# Substitutions in a nanobody against human TIM50

The target was the FCP1 homology domain of human TIM50, a subunit of the mitochondrial inner membrane import translocase: YYQPPYTLVLELTGVLLHPEWSLATGWRFKKRPGIETLFQQLAPLYEIVIFTSETGMTAFPLIDSVDPHGFISYRLFRDATRYMDGHHVKDISCLNRDPARVVVVDCKKEAFRLQPYNGVALRPWDGNSDDRVLLDLSAFLKTI

The starting binder was a nanobody: QLQLQESGPGLVKPSETLSLTCTVSGGSISSGDYWWGWIRQPPGKGLEWIGHIYYSGRTFYNPSLENRVTISVDTSKNQFSLKLSSVTAADTAVYYCARLPLFVEESGGLDVRGQGTLVTVSS

Here is the predicted structure of the unmutated complex.
């Protein structure tokens, strides 16, 4: 059985989702264009992991809905982060994976401060429906 | 055609628990694409979101109410419910149940909402 050679660790907020507020419907999230393409294109090369600073209460239904085809192997939430200097830090050593083959995508460099060479920092998504950054990210990650 | 209907007591005493049920007909509550939510409108005020539930049972609540609110789902009855504890006169409102798209989408369908039911908190 084939196992992908790399591990891709993705944040939700700022990377895949943008929070929106409405008086009538409360906090919901906007879905970034290109999520399905990103997952489909990268699944042969990457084990896909969600590691988010959101709580499981917030994140679980969002993850279920962005991944209806089951590309995501693991889900890690705020309680799996280390709190350091006011930041939720993602310690990828807990993944039990070859660190040379792990890529962490987050919009906060502080999130991967323990392994900075594994991190790719993105500008936080502003909710713009014309955004193409996930398509560019997919193309980039295929070249590694 | 999907329809939502609120049911429950229209009068609740202070300090007691407000309890409402939403019955879904013309569609299934077990859809992965929707939140099932409660919204209220106090007299003379705007709409206030109370919370949502996913059909698997996961919830997301308004932080101002989260200590007093419980939303639950019964997929076998195609129903979801609201319990709001320790009510006061400030909880008097028209209460609506609703189906909401899971994500904020521009091209999605419109929200589907019940007729609403007035709940008065009075001694």
């Amino acid at each position: 059985y084939y196992q992908p050679p790399y591990t891709l660790v993705l944040e939700l907020t700022g990377v895949l989702l943008h929070p929106e507020w409405s008086l009538a419907t409360g906090w919901r999230f906007k879905k970034r264009p290109g999520i399905e393409t990103l997952f489909q294109q990268l699944a042969p090369l990457y084990e896909i992991v969600i590691f988010t600073s959101e709580t499981g209460m917030t994140a679980f239904p969002l993850i279920d809905s962005v991944d209806p085809h089951g590309f995501i192997s693991y889900r890690l939430f705020r309680d799996a982060t280390r709190y350091m200097d006011g930041h939720h830090v993602k310690d990828i050593s807990c993944l039990n994976r070859d660190p040379a083959r792990v890529v962490v995508v987050d919009c906060k460099k502080e999130a991967f401060r323990l392994q900075p060479y594994n991190g790719v920092a993105l500008r936080p998504w502003d909710g713009n429906s014309d955004d193409r950054v996930l398509l560019d990210l997919s193309a980039f990650l295929k070249t590694i | 055609q999907l329809q939502l209907q609120e049911s429950g007591p229209g009068l609740v005493k202070p300090s007691e628990t407000l309890s409402l049920t939403c019955t879904v007909s013309g569609g299934s509550i077990s859809s992965g694409d929707y939140w099932w939510g409660w919204i209220r409108q106090p007299p003379g005020k705007g709409l206030e979101w109370i919370g949502h539930i996913y059909y698997s049972g996961r919830t997301f609540y308004n932080p101002s109410l989260e200590n007093r609110v419980t939303i639950s789902v019964d997929t076998s009855k195609n129903q979801f419910s609201l319990k709001l504890s320790s009510v006061t006169a400030a909880d008097t409102a028209v209460y609506y149940c609703a189906r909401l798209p899971l994500f904020v989408e521009e091209s999605g369908g419109l929200d589907v909402r019940g007729q609403g039911t007035l709940v008065t908190v009075s001694s």

Numbering is sequential along each chain rather than by an antibody scheme, and every substitution was in the binder. All structures and outcomes were computed; none was measured.

The site spanned two parts of the target: strands and a loop between L17 and K31, and a helical surface around P61 and S65. Binder CDR3 lay along target R28 and F29, CDR1 and CDR2 met target P61, and framework residues L47 and W49 covered the loop around target A24.

Trial 1. Y54W+D111N changed a CDR2 tyrosine resting on target P61 and a CDR3 aspartate with no persistent contact. The variant ranked lower than the starting design, which remained the incumbent. It could not be placed reliably on the target, so no contacts were available to explain the loss.

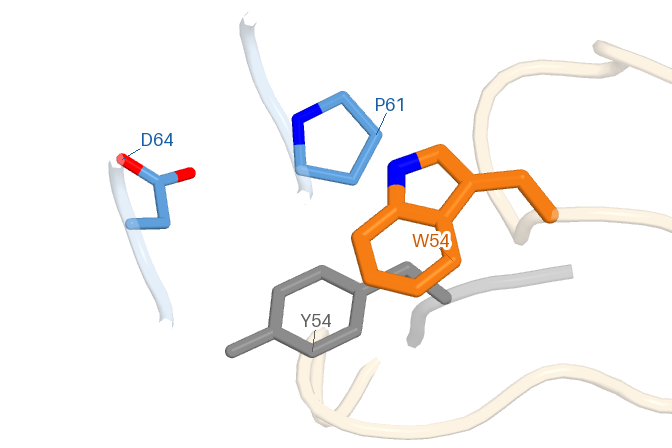
Y54W near target P61 and D64, with the old side chain gray, the new one orange and target residues blue. The close-ups each come from a single predicted structure, whose polar contacts are dashed; the text follows the consensus of the predictions, so the two can differ.

Trial 2. W35Y+R58Y+L102I altered all three CDRs: W35 had touched target P61, R58 target F60 and P61, and L102 target S65. The combination was predicted to improve binding and became the incumbent. Y58 spread over target G56, M57, F60 and P61, I102 formed a backbone hydrogen bond with target F29, and Y35 made only light contacts. The backbone of binder G32 also bonded to target S65. An uncharged ring may have suited the largely nonpolar helical patch better than arginine, although no substitution was tested alone.

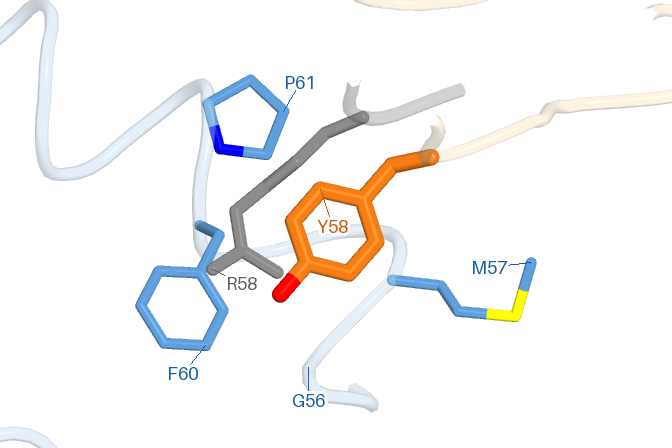
R58Y beside target G56, M57, F60 and P61.

Trial 3. Y35V+F60L+V104E replaced Y35, which grazed target W27, F29, P61 and L62; binder F60, which grazed target T58; and V104, which met target R28 and the F29 backbone. The variant ranked lower and was dropped. E104 kept those contacts and added target E20, while binder W49 lost its backbone bond to target L23 and binder Y58 left target F60 and P61. Repulsion between the glutamates or the loss of aromatic bulk could have been responsible.

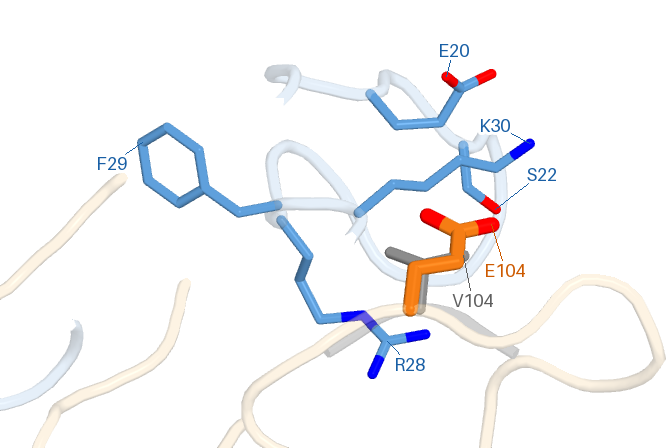
V104E with target E20, R28, F29 and K30.

Trial 4. Y54M+T59F+I102D changed Y54 on target P61, T59 with no regular partner, and I102, whose backbone paired with target F29. By the model, this design was far less likely to bind than the incumbent. No dependable complex emerged. A charge near nonpolar target L62 was one possible cause, and removal of the Y54 ring another.

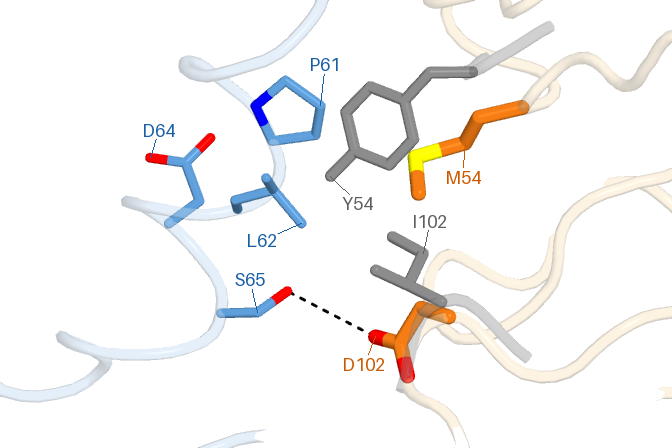
I102D and Y54M near target P61, L62, D64 and S65.

Trial 5. V104I+L110S altered two CDR3 residues, V104 against target R28 and F29, and L110 against target T25. The pair ranked far higher and was carried forward. I104 retained the backbone bond to target F29 and contacted E20 and K30 as well as R28, whereas S110 had no lasting contact. Binder D33 gained a hydrogen bond to target S65 as G32 lost its own. The larger isoleucine plausibly covered more of the hydrocarbon stems of the charged target residues, though S110 may also have let CDR3 settle differently.

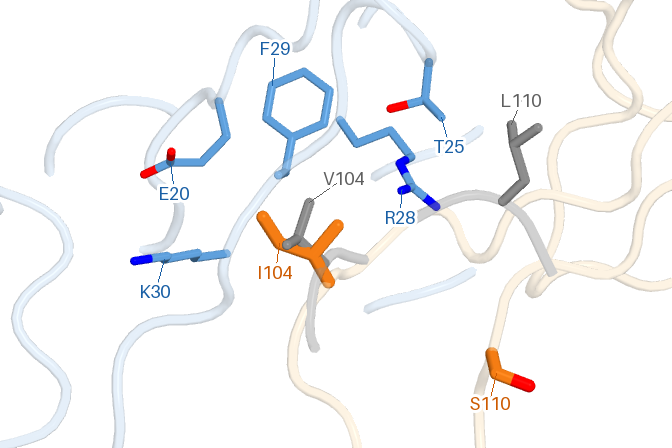
V104I and L110S with target E20, T25, R28, F29 and K30.

Trial 6. Y58M replaced the tyrosine lying across target M57, F60 and P61. Predicted binding was essentially unchanged, and the incumbent stayed. Methionine covered the same residues, suggesting that nonpolar reach mattered more here than a ring or hydroxyl.

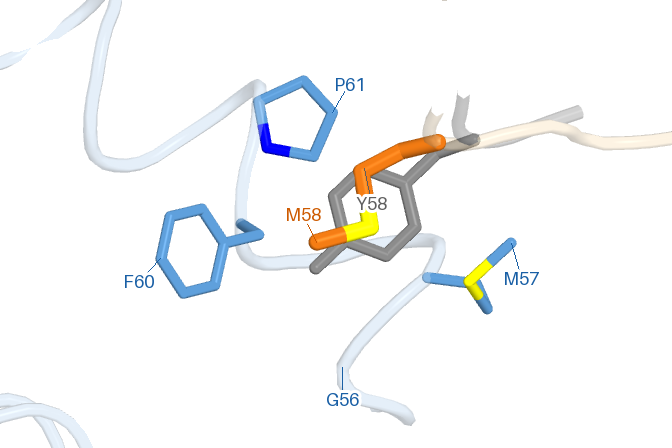
Y58M beside target G56, M57, F60 and P61.

Trial 7. I102W put tryptophan in place of the isoleucine whose backbone bonded to target F29. It was predicted to weaken binding greatly and was discarded. The model found no reliable placement, so the cause was uncertain, but the indole may have been too large for the space between the target's strand and helix.

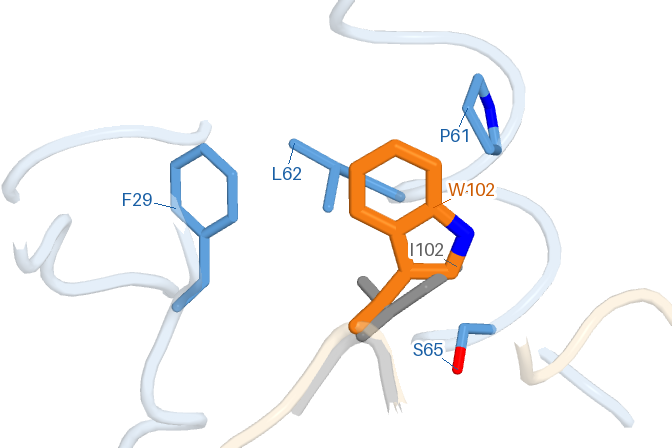
I102W with target F29, P61, L62 and S65.

Trial 8. Y58L+I104L+E106W changed Y58 on the helical patch, I104 on target E20, R28 and K30, and CDR3 residue E106, which formed a salt bridge with target K31. The variant ranked below the incumbent. L104 preserved isoleucine's contacts, but L58 reached only target M57 and W106 found no stable partner. Reduced coverage of the helix and loss of the charge pair were both plausible costs.

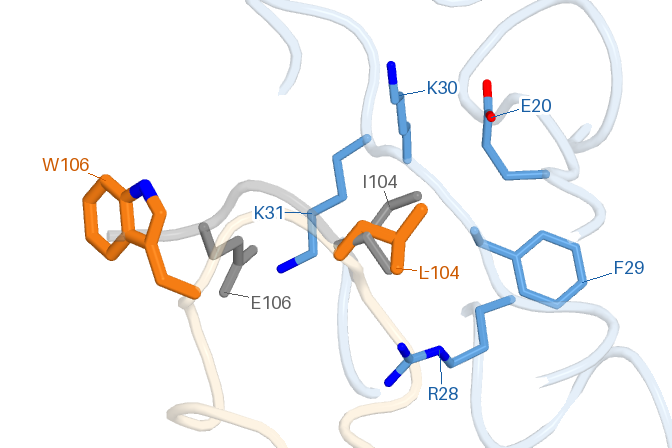
I104L and E106W with target E20, R28, F29, K30 and K31.

Trial 9. S31N+E106D changed a CDR1 serine with no consistent contact and shortened the acid paired with target K31. The result ranked about level with the incumbent and was not adopted. N31 likewise found no partner and D106 kept the salt bridge, so either acid apparently sufficed to reach the lysine.

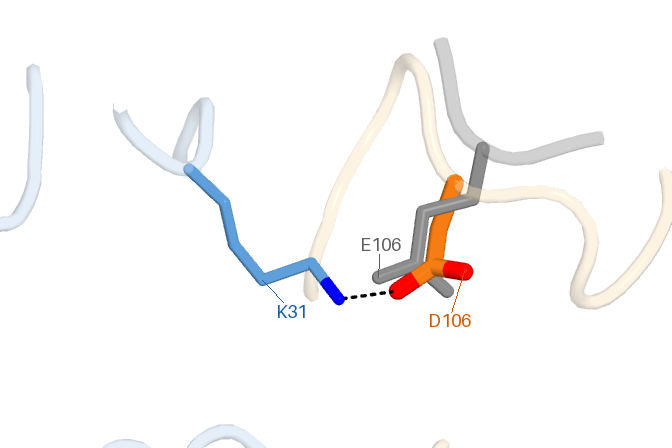
E106D beside target K31.

Trial 10. D33G removed the CDR1 side chain that hydrogen-bonded to target S65. This was predicted to impair binding, so D33 stayed. Glycine only brushed the serine, while binder Y35 lost target R28 and binder Y58 lost target F60 and P61. The missing bond, perhaps with added loop flexibility, may have unsettled neighbouring contacts.

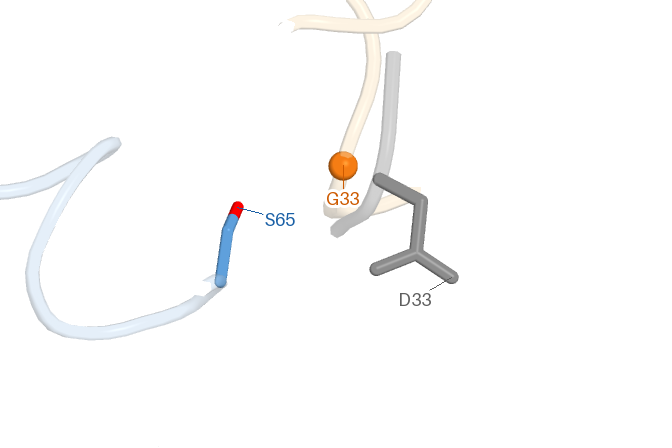
D33G beside target S65.

Trial 11. Y35W+Y54N+I104V restored two starting residues and shortened Y54, which lay on target P61 and hydrogen-bonded to D64. Y35 had touched target R28, and I104 target E20, R28 and K30. The design ranked far lower and was set aside. V104 lost target E20 and K30, and N54 merely skimmed target M57 and P61, although W35 contacted target W27, R28 and F29. Thinner packing on both strand and helix probably contributed, but the individual effects could not be separated.

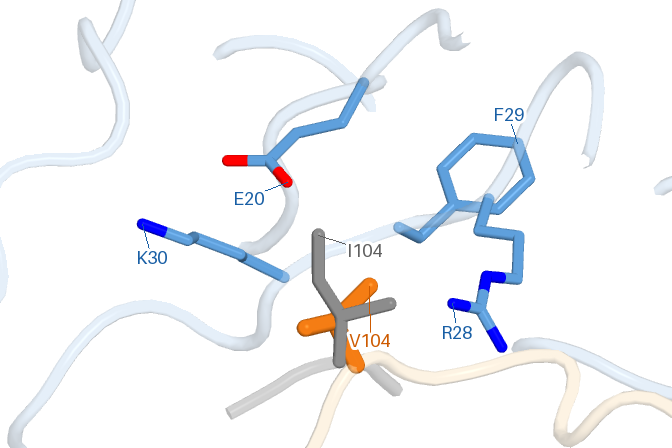
I104V with target E20, R28, F29 and K30.

Trial 12. Y35V, this time alone, shrank the CDR1 residue leaning on target R28. By the model, binding became far less likely, and the incumbent kept its tyrosine. Valine made no sustained contact, binder L47 lost target A24, and binder Y58 lost target F60 and P61. These scattered losses suggested that the ring helped set the nanobody's overall position.

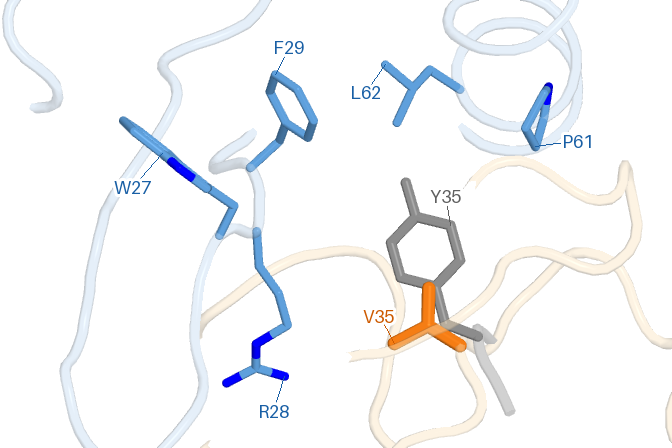
Y35V with target W27, R28, F29, P61 and L62.

Trial 13. I102V trimmed a carbon from the residue paired with the backbone of target F29. The variant ranked lower, leaving I102 in place. V102 touched target L62 and S65, but its backbone bond was absent, as was the bond from binder D33 to target S65. Together with the tryptophan result, this pointed to a narrow tolerance for size and shape.

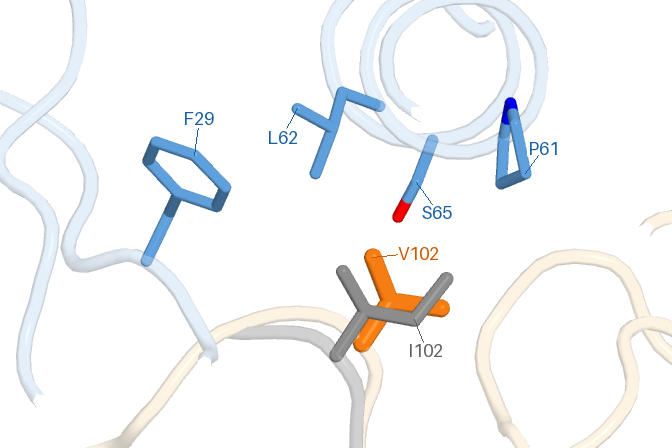
I102V with target F29, P61, L62 and S65.

Trial 14. F60Q exchanged the binder's CDR2 phenylalanine, which sat against target M57 and T58, for a polar amide. It was predicted to strengthen binding and became the incumbent. Q60 hydrogen-bonded to target T58, binder W49 to the target T25 backbone, and the binder G32 backbone to target S65. Giving the threonine a polar partner probably helped. The gain came despite the loss of salt bridges from binder E105 and E106 to target K30 and K31.

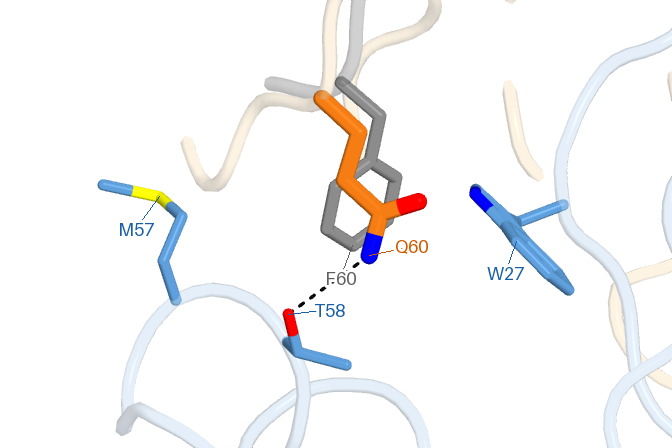
Binder F60Q with target W27, M57 and T58.

Trial 15. G32R+T59A changed the glycine whose backbone bonded to target S65 and a threonine in faint contact with target M57. The ranking hardly moved, and the incumbent was retained. R32 kept the bond and added contacts with target D64, S65 and P68, while A59 remained peripheral. The contacts did not explain why the extra coverage brought no benefit.

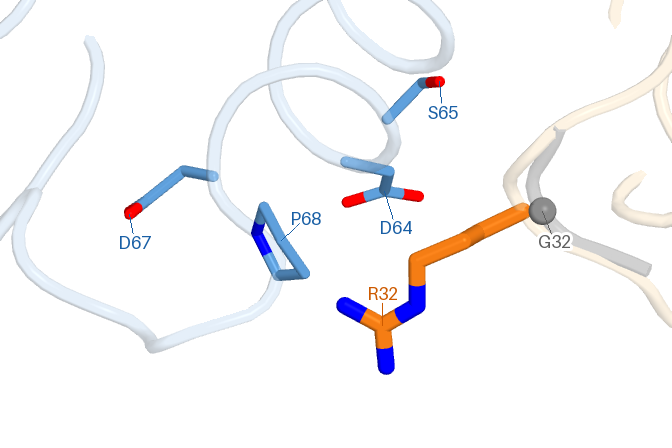
G32R with target D64, S65, D67 and P68.

The best design carried W35Y+R58Y+F60Q+L102I+V104I+L110S. It ranked far higher than the start and had a confidently predicted interface.

Its sequence was: QLQLQESGPGLVKPSETLSLTCTVSGGSISSGDYYWGWIRQPPGKGLEWIGHIYYSGYTQYNPSLENRVTISVDTSKNQFSLKLSSVTAADTAVYYCARLPIFIEESGGSDVRGQGTLVTVSS

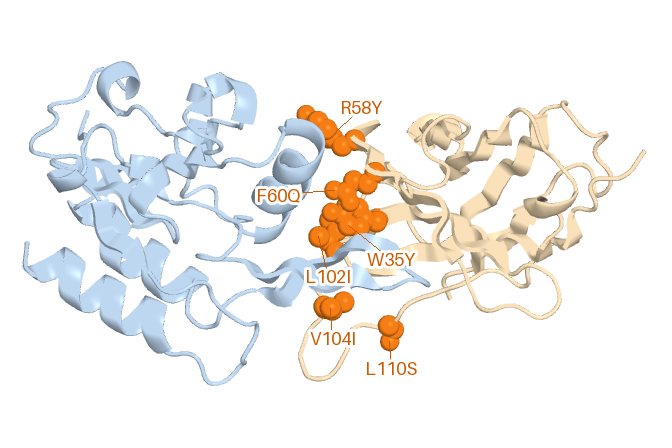
The final complex, with the target pale blue, the binder pale orange and side chains differing from the start as orange spheres.

Along the target's strand, the predictions favored a CDR3 held by backbone hydrogen bonds, from binder P101 to target R28 and from I102 and I104 to target F29. Isoleucine suited binder position 102 better than valine or tryptophan, and it gave broad coverage at 104, though that position was only tested in combinations. Binder F103 bridged the strands and helix, and framework L47 and W49 held the loop around target A24; none of these was varied. Binder Y35, L100 and acidic D111 surrounded target R28.

On the helical surface, the predictions favored tyrosine or methionine at binder position 58 for the nonpolar patch, with hydrogen-bonding side chains nearby: glutamine at 60 for target T58 and aspartate at 33 for target S65. They argued against shrinking binder residues 33 or 35 and against resizing 102. Every design that replaced binder Y54, on target P61, also ranked lower, though always alongside other substitutions. Salt bridges to target K30 and K31 appeared dispensable, and extra contacts at the rim offered no evident predicted gain.